Side-chain changes in an antibody Fv modelled against a biotin attachment protein

Target, a biotin attachment protein from Bacillaceae: MKLVEVKLPQQGASMTDGDIVEWLVEVGDAVEKGQEIVEVDAAKASFTVTAPASGTVKTLEKEEDETVDVGDVIATIETRE

Starting antibody Fv: VH: EVKLHQSGAELVNPGASVKISCKAPGYISNNYYIEWVKQRPGHGLEWIGEIYPADGETNYNEKFKDKATFTADTSSNTAYMQLSSLTSDDSAVYYCAKIADGYWGQGTTVTVSS VL: DIELTQSPSSMYASLGERVTITCKASQDISKILNWFQQKPGKSPKTLIYHDDDLADGVPSRFSGSGSGQDYSLIISSLEFEDMGIYYCLQVYNGVVTFGGGTKLELK

The predicted pose of the binder on its target:
Amino acid sequence: MKLVEVKLPQQGASMTDGDIVEWLVEVGDAVEKGQEIVEVDAAKASFTVTAPASGTVKTLEKEEDETVDVGDVIATIETRE
Amino acid sequence: EVKLHQSGAELVNPGASVKISCKAPGYISNNYYIEWVKQRPGHGLEWIGEIYPADGETNYNEKFKDKATFTADTSSNTAYMQLSSLTSDDSAVYYCAKIADGYWGQGTTVTVSS
Amino acid sequence: DIELTQSPSSMYASLGERVTITCKASQDISKILNWFQQKPGKSPKTLIYHDDDLADGVPSRFSGSGSGQDYSLIISSLEFEDMGIYYCLQVYNGVVTFGGGTKLELK
């Protein structure tokens, strides 16, 4: 088994952070690669972050309304090997 | 694989302008920045700047603010870069990219003749 | 502005060899270093996002590591198709900065 980190992606040079708007999943949920897992609101852009791998949500590292820096880990997914 | 599609090669006279297009397929999200990059042999890669197509706002590398102008047409999913007052130093391959997703255009070669 | 210094600028390596390419930032850039490959006449191909996230379709022999100012791209066992030029890039505080590149050639 392996933990995969979900990071707040850099959408452009002008983006430095974003706010967690809404988690679309809970700890323990099964997710597929590409599944939308959280809504983020950055200064000019609203977007969703998707699961980078299929597996089970292990942690949600940030709360709704929390400001997160680009590149920070916001969730982890447990995958099978 | 998904790629951004750029307009074709340009051969232009010094002092002229050129406009390069960069078209995204319809399945690429509209909530994204388009980056523009210059590559010359022996000079590496230089970031020219970016545009957010949805509202047309731009962010230019200071080095290029008097050289490049970005626009976008969201109805056609196309971004544009115009290069003005061309000189031999502007001869290069120009890329558009959605760097966050690792998508790059195929490049557009601009050659400024004498 | 942040400067990225790649080492080496060029190198020769043998098939099956472990290859390490480094990228040093002029200041702490905190988690947003990417790596890409470019072959002659081709557009860039992204290999690594966010220091160590492997891009889709990239072989698992590629990995990234590092923190702060010091970052590395590692090829665990060199393959013939890995020849080309490797670049680091960072996106920070309104600017995209590229490393100078590392040309990797077969010995």

The site centred on the target loop from Pro9 to Ser14, flanked by Lys7, Lys33, Lys44 and the Val70–Gly71 loop. The heavy chain (HC) faced Gln11 to Ser14 and Lys44, while the light chain (LC) lay against Lys7, Gln10 and Ala13. Residues without a chain label belong to the target, and numbering is sequential along each chain rather than by an antibody scheme. All structures and binding effects were computed, and none has been tested by experiment. Each variant was built on and compared with the baseline, the best design up to that point.

HC Y52L, in CDR-H2, left predicted binding essentially unchanged, and the baseline was kept. HC Tyr52 had rested against Lys44 and Ala45 and hydrogen-bonded to the Lys44 backbone, whereas leucine reached only Ala45. New contacts elsewhere, including a hydrogen bond from HC Lys98 to Gln11, may have offset the loss.

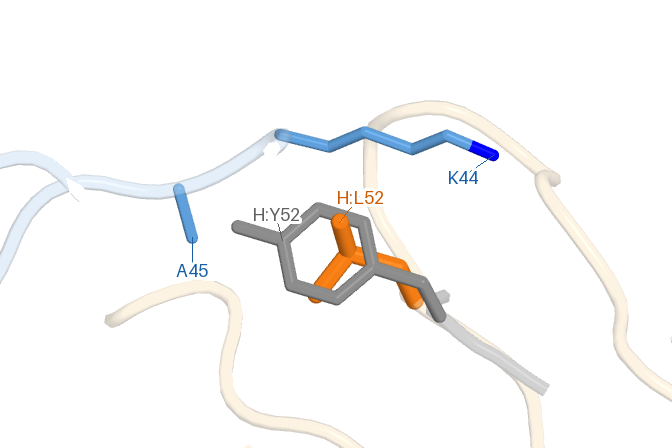
HC Y52L beside Lys44 and Ala45, with the old side chain gray, the new one orange and target residues blue. Only one of the repeated predictions is pictured each time, with dashes for its possible hydrogen bonds; some don't hold up in repeat predictions, and the text doesn't count them.

LC G94W, in CDR-L3, gave a much poorer predicted binder. LC Gly94 had formed a backbone-to-backbone hydrogen bond with Ala13, but the tryptophan variant could not be placed reliably on the target. A bulky ring may be hard to accommodate where two backbones approach so closely.

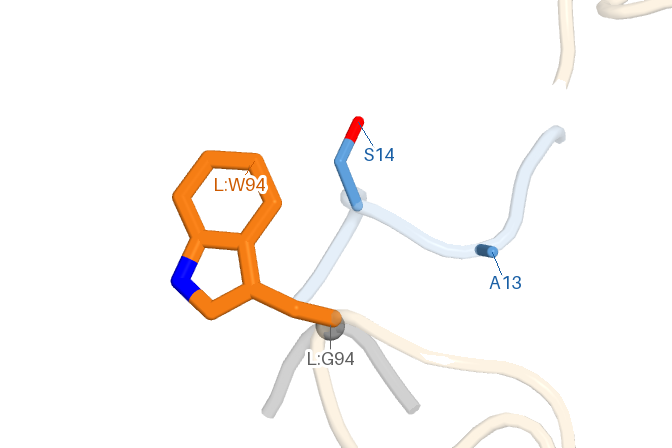
LC G94W near Ala13 and Ser14.

HC E50V, in CDR-H2, reduced predicted binding. HC Glu50 had lain against Ala13 and hydrogen-bonded to the backbone of Ala13 and Ser14 and to the Ser14 side chain. Valine can make no such side-chain bonds, a likely cost, although the model settled on no dependable arrangement.

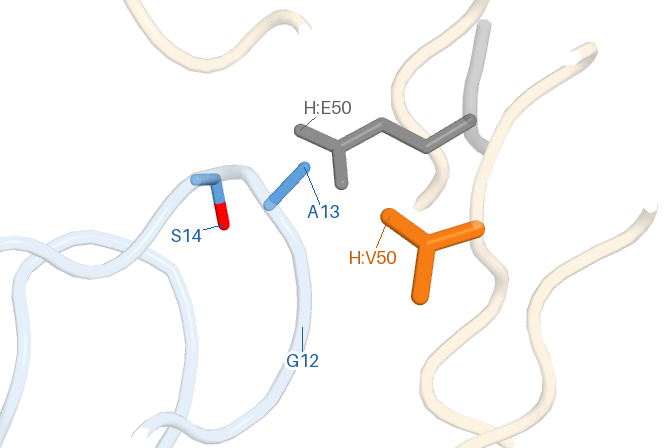
HC E50V near Gly12, Ala13 and Ser14.

LC D52N, in CDR-L2, was predicted to improve binding and became the baseline. The aspartate had formed a salt bridge with Lys7 but also sat close to the like-charged Glu5. Asparagine held Lys7 through a hydrogen bond, and LC Ile32 gained contact with Gln10. The benefit plausibly came from relieving repulsion while keeping a small polar partner for the lysine.

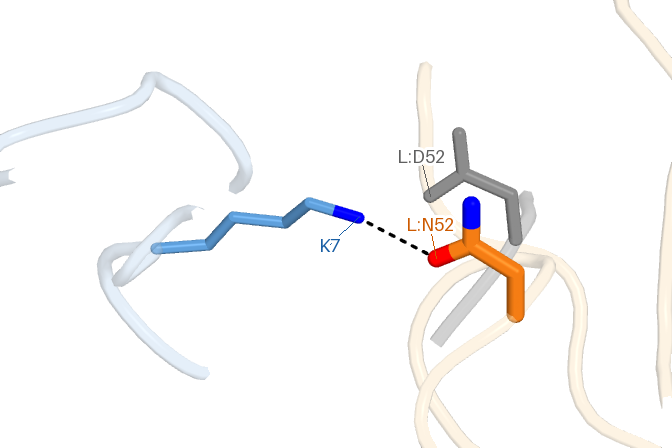
LC D52N beside Lys7.

HC Y52F with HC D101G scored level with the baseline and was not retained. Phenylalanine kept contact with Lys44 but not Ala45, and HC position 101, in CDR-H3, made no lasting target contact as either residue. Gln11 gained hydrogen bonds to the CDR-H1 backbone and lost its contact with HC Ala100. The HC Tyr52 hydroxyl appeared dispensable, at least in this pairing.

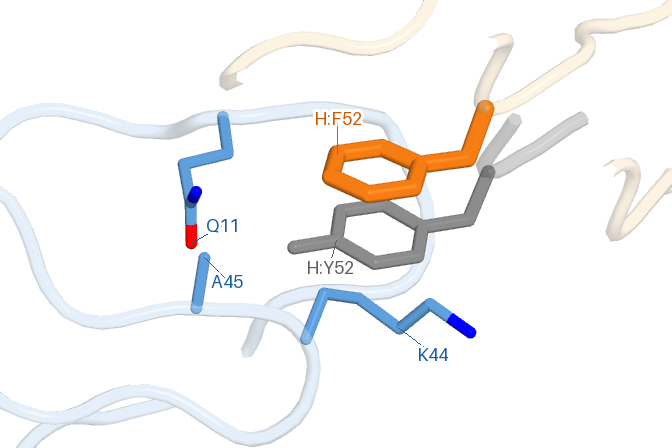
HC Y52F with Gln11, Lys44 and Ala45.

HC Y33T with HC Y52E was expected to hurt binding. HC Tyr33, in CDR-H1, had covered Gln11, Gly12, Ser14 and Lys44, and HC Tyr52 had touched Lys44 and Ala45. Removing both rings probably stripped away much of the packing surface, but the variant's placement was uncertain and the two effects could not be separated.

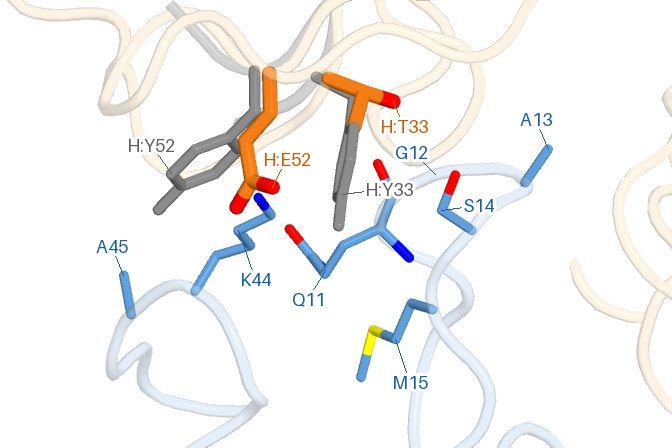
HC Y33T and HC Y52E laid onto the earlier design's pose, near Gln11 to Met15, Lys44 and Ala45.

LC V91T, in CDR-L3, improved predicted binding and was carried forward alongside LC D52N. Valine had made nonpolar contact with Gln10 and Ala13. Threonine, similar in shape but bearing a hydroxyl, hydrogen-bonded to Gln10 through both backbone and side chain, and HC Tyr33 gained a bond to Ser14. Satisfying these polar groups apparently outweighed the lost contacts of HC Trp47 with Ala13 and of LC Lys31 with Gly71 and Asp72.

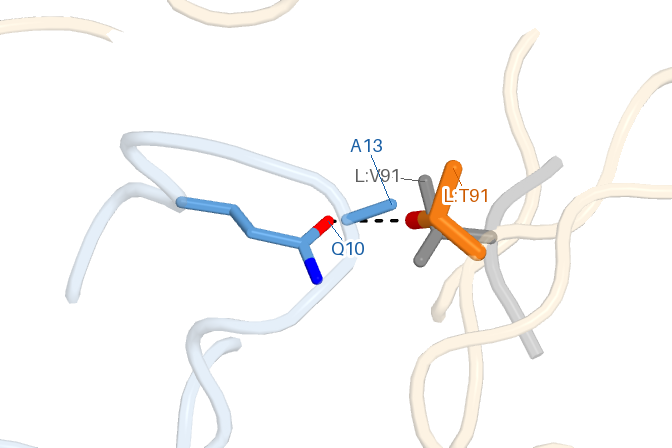
LC V91T beside Gln10 and Ala13.

HC E35R, in CDR-H1, scored far below the baseline. HC Glu35 had accepted a hydrogen bond from the Ala13 backbone. Arginine is longer, oppositely charged and a donor, so it probably could not fill that role; no trustworthy geometry emerged to confirm this.

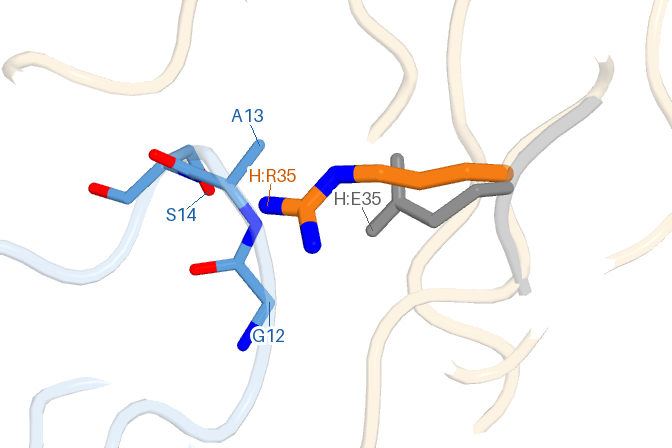
HC E35R laid onto the earlier design's pose, near Gly12, Ala13 and Ser14.

HC E35P with LC I32R was predicted to impair binding severely. Proline gave up the bond to the Ala13 backbone, and both HC Tyr33 and HC Glu50 lost hydrogen bonds to Ser14. In CDR-L1, arginine exchanged isoleucine's packing against Val70 for a hydrogen bond to that residue's backbone. A weakened hold on Ala13 and Ser14 would fit the previous variant, but either change could have contributed.

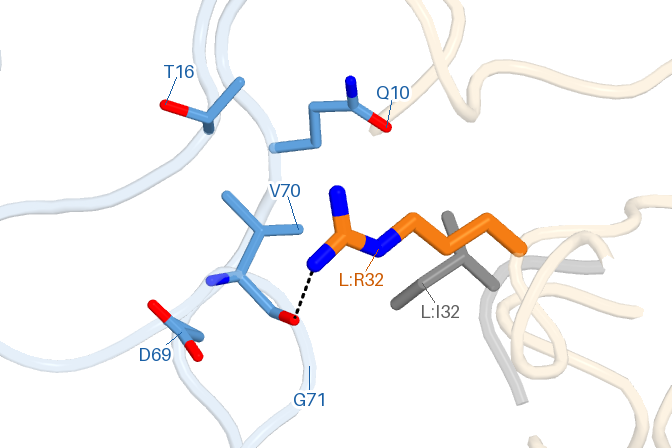
LC I32R with Gln10, Thr16, Asp69, Val70 and Gly71.

LC I32Q alone made a poorer predicted binder. Glutamine touched Val70 just as isoleucine had, so the contacts offered no clear explanation. A polar amide may simply be a less suitable neighbour for valine than a hydrocarbon side chain.

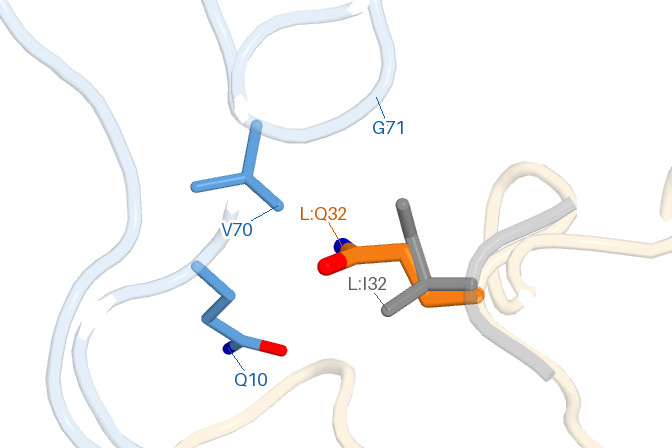
LC I32Q near Gln10, Val70 and Gly71.

LC D53I, in CDR-L2, made no appreciable difference to predicted binding and was set aside. Isoleucine still lay along Lys7 but lacked the aspartate's salt bridge. That charge pair seemed to add little that nonpolar contact with the lysine could not replace.

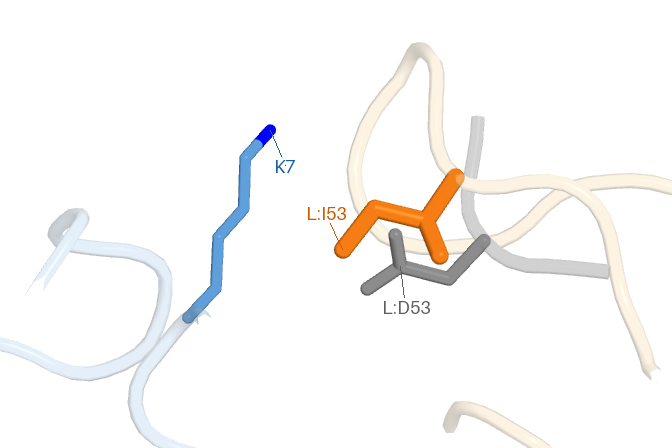
LC D53I beside Lys7.

HC A100F with LC I32L scored above the baseline, and both changes were adopted. In CDR-H3, alanine had reached only Gln11, whereas phenylalanine spread across Gln10, Gln11, Gly12 and Ala13. Leucine preserved the contact with Val70. HC Trp47 regained Ala13 and HC Glu50 met Gly12, although HC Tyr33 lost its bond to Ser14. A flat ring suits a loop left accessible by glycine and alanine, but neither change was tested alone, so the gain belonged to the pair.

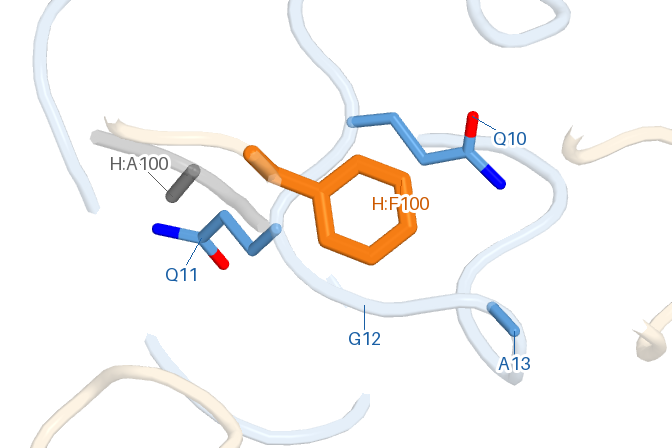
HC A100F with Gln10, Gln11, Gly12 and Ala13.

LC N52Y sharply reduced predicted binding. The asparagine's hydrogen bond to Lys7 disappeared, and tyrosine found no stable contact in its place. LC His50 also lost its backbone bond to Lys7, and LC Asp53 its packing there. Being uncharged was evidently not enough at this position, where the large ring seemed to unsettle its neighbours.

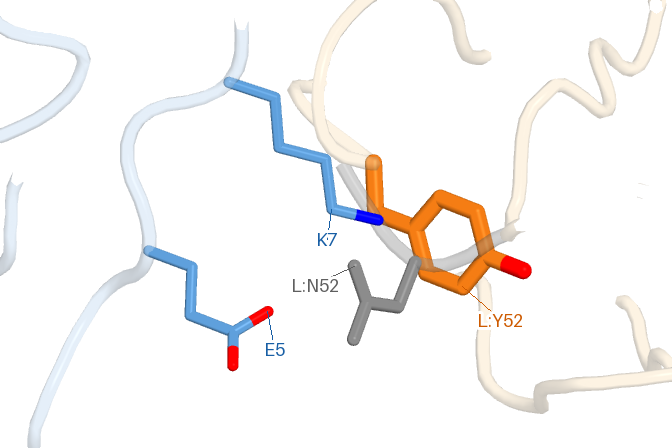
LC N52Y near Glu5 and Lys7.

HC E50V, repeated on the updated baseline, was again expected to hurt. Valine only grazed Ala13 and Ser14, without the glutamate's hydrogen bonds. HC Glu35 and HC Tyr52 picked up bonds to the loop backbone, but HC Phe100 lost Gln11 and LC Thr91 lost its backbone bond to Gln10. Both results pointed to the carboxylate as an anchor for the loop.

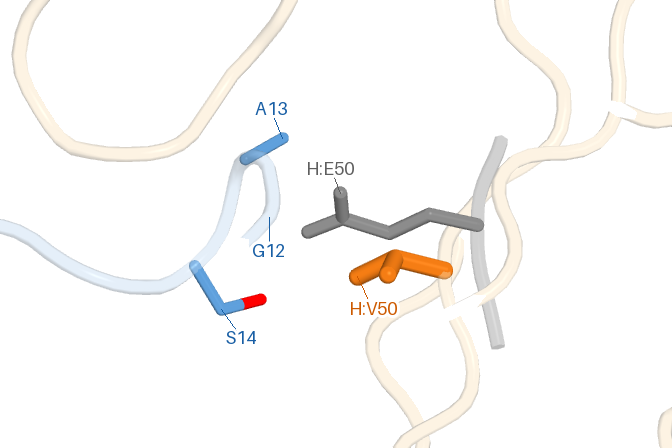
HC E50V with Gly12, Ala13 and Ser14.

With HC E57D, in CDR-H2, predicted binding was about the same, and the glutamate stayed. Aspartate retained both the packing and the salt bridge with Lys44, whose long, flexible side chain could presumably reach either acid.

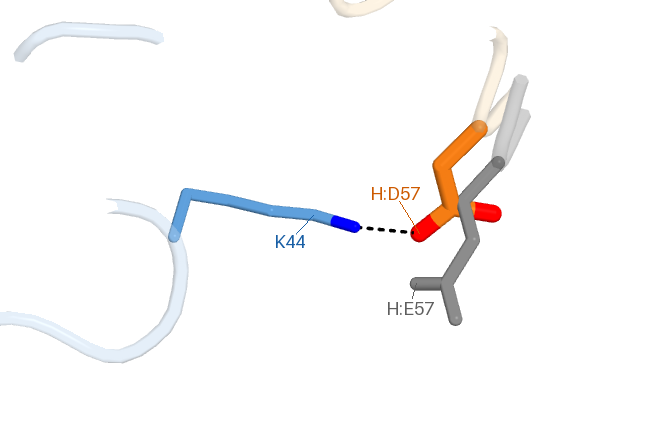
HC E57D beside Lys44.

LC G94P was predicted to impair binding. In this baseline LC Gly94 only brushed Ala13, as did proline, so the contacts did not account for the decline. Proline restricts the backbone and may have disfavoured a CDR-L3 shape open to glycine.

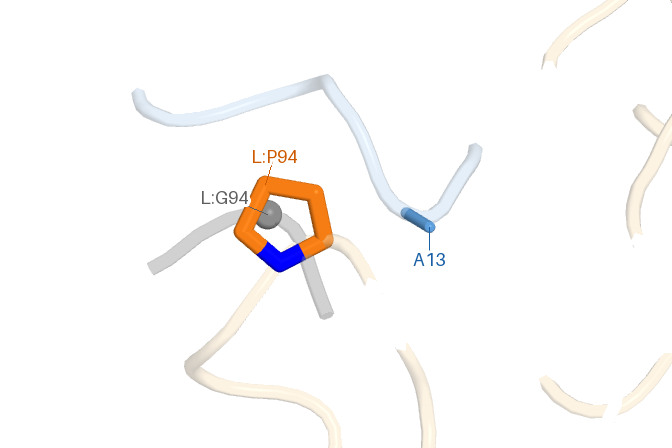
LC G94P near Ala13.

LC G94W, also revisited, scored below the baseline, though by less than before. Tryptophan made only marginal contact with Ala13, and a restored hydrogen bond from HC Tyr33 to Ser14 did not compensate. Taken with the proline result, this suggested that glycine was favoured for its small size or backbone freedom.

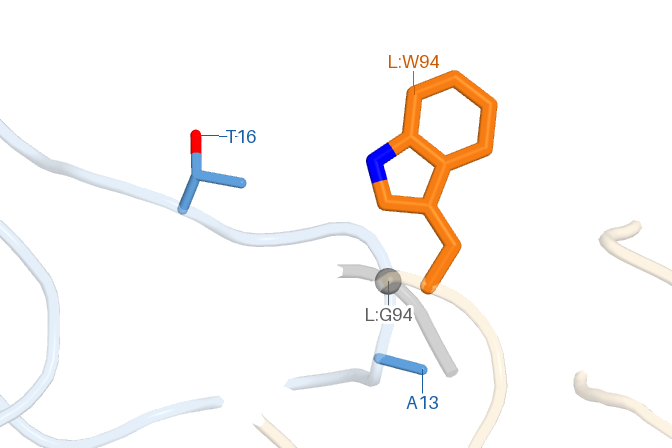
LC G94W near Ala13 and Thr16.

HC Y33I gave a far poorer predicted binder. Where tyrosine had spanned Gln11, Gly12, Ser14 and Lys44, isoleucine touched only Gln11. HC Glu50 lost its bond to the Ser14 side chain, which paired with HC Tyr52 instead. Hydrophobicity alone apparently could not replace the ring's reach, consistent with the earlier variant containing HC Y33T.

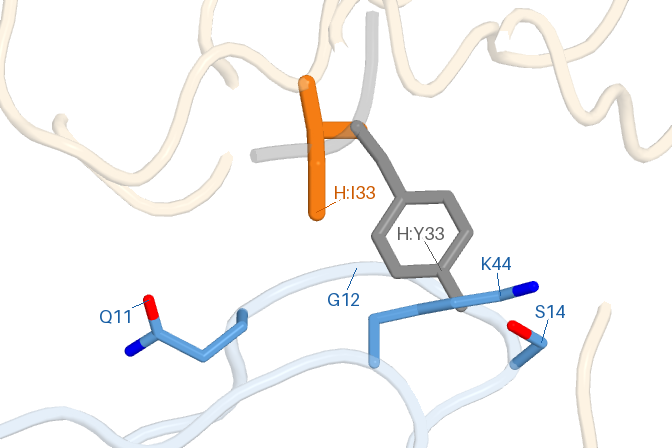
HC Y33I with Gln11, Gly12, Ser14 and Lys44.

The best design combined HC A100F with LC I32L, LC D52N and LC V91T. It was a far better predicted binder than the starting Fv, although its modelled interface carried only moderate confidence.

Best design: VH: EVKLHQSGAELVNPGASVKISCKAPGYISNNYYIEWVKQRPGHGLEWIGEIYPADGETNYNEKFKDKATFTADTSSNTAYMQLSSLTSDDSAVYYCAKIFDGYWGQGTTVTVSS VL: DIELTQSPSSMYASLGERVTITCKASQDISKLLNWFQQKPGKSPKTLIYHDNDLADGVPSRFSGSGSGQDYSLIISSLEFEDMGIYYCLQTYNGVVTFGGGTKLELK

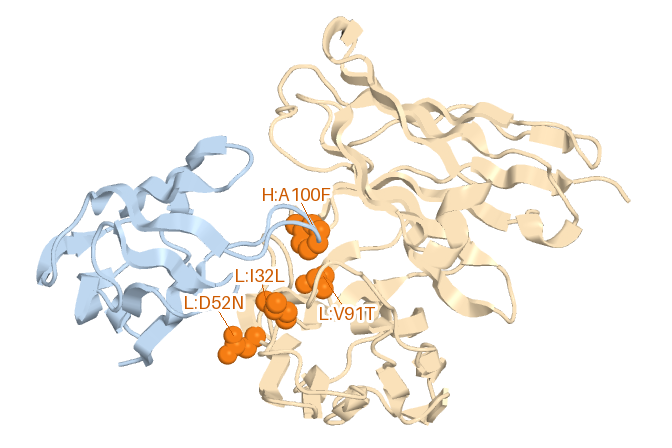
The whole final complex, with the target pale blue, the binder pale orange and side chains that differ from the start shown as orange spheres.

Overall, the predictions favoured a binder that enclosed the Gln10–Ser14 loop with rings and short-range hydrogen bonds. HC Tyr33 supplied broad aromatic cover, joined by HC Phe100, which was assessed only together with LC Leu32. Glutamates were preferred at HC positions 35 and 50, near the Ala13–Ser14 backbone, and a small hydroxyl-bearing side chain at LC position 91, facing Gln10. Around this core, the models favoured an aliphatic residue at LC position 32 against Val70, a compact neutral amide at LC position 52 between Lys7 and Glu5, and glycine at LC position 94.

The periphery was more forgiving, with little predicted effect from leucine or phenylalanine at HC position 52, aspartate at HC position 57 or isoleucine at LC position 53. The changes to avoid, on these predictions, were removing the ring of HC Tyr33, replacing either central glutamate, placing an acid or a bulky ring at LC position 52, making LC position 32 polar, and enlarging or stiffening LC Gly94.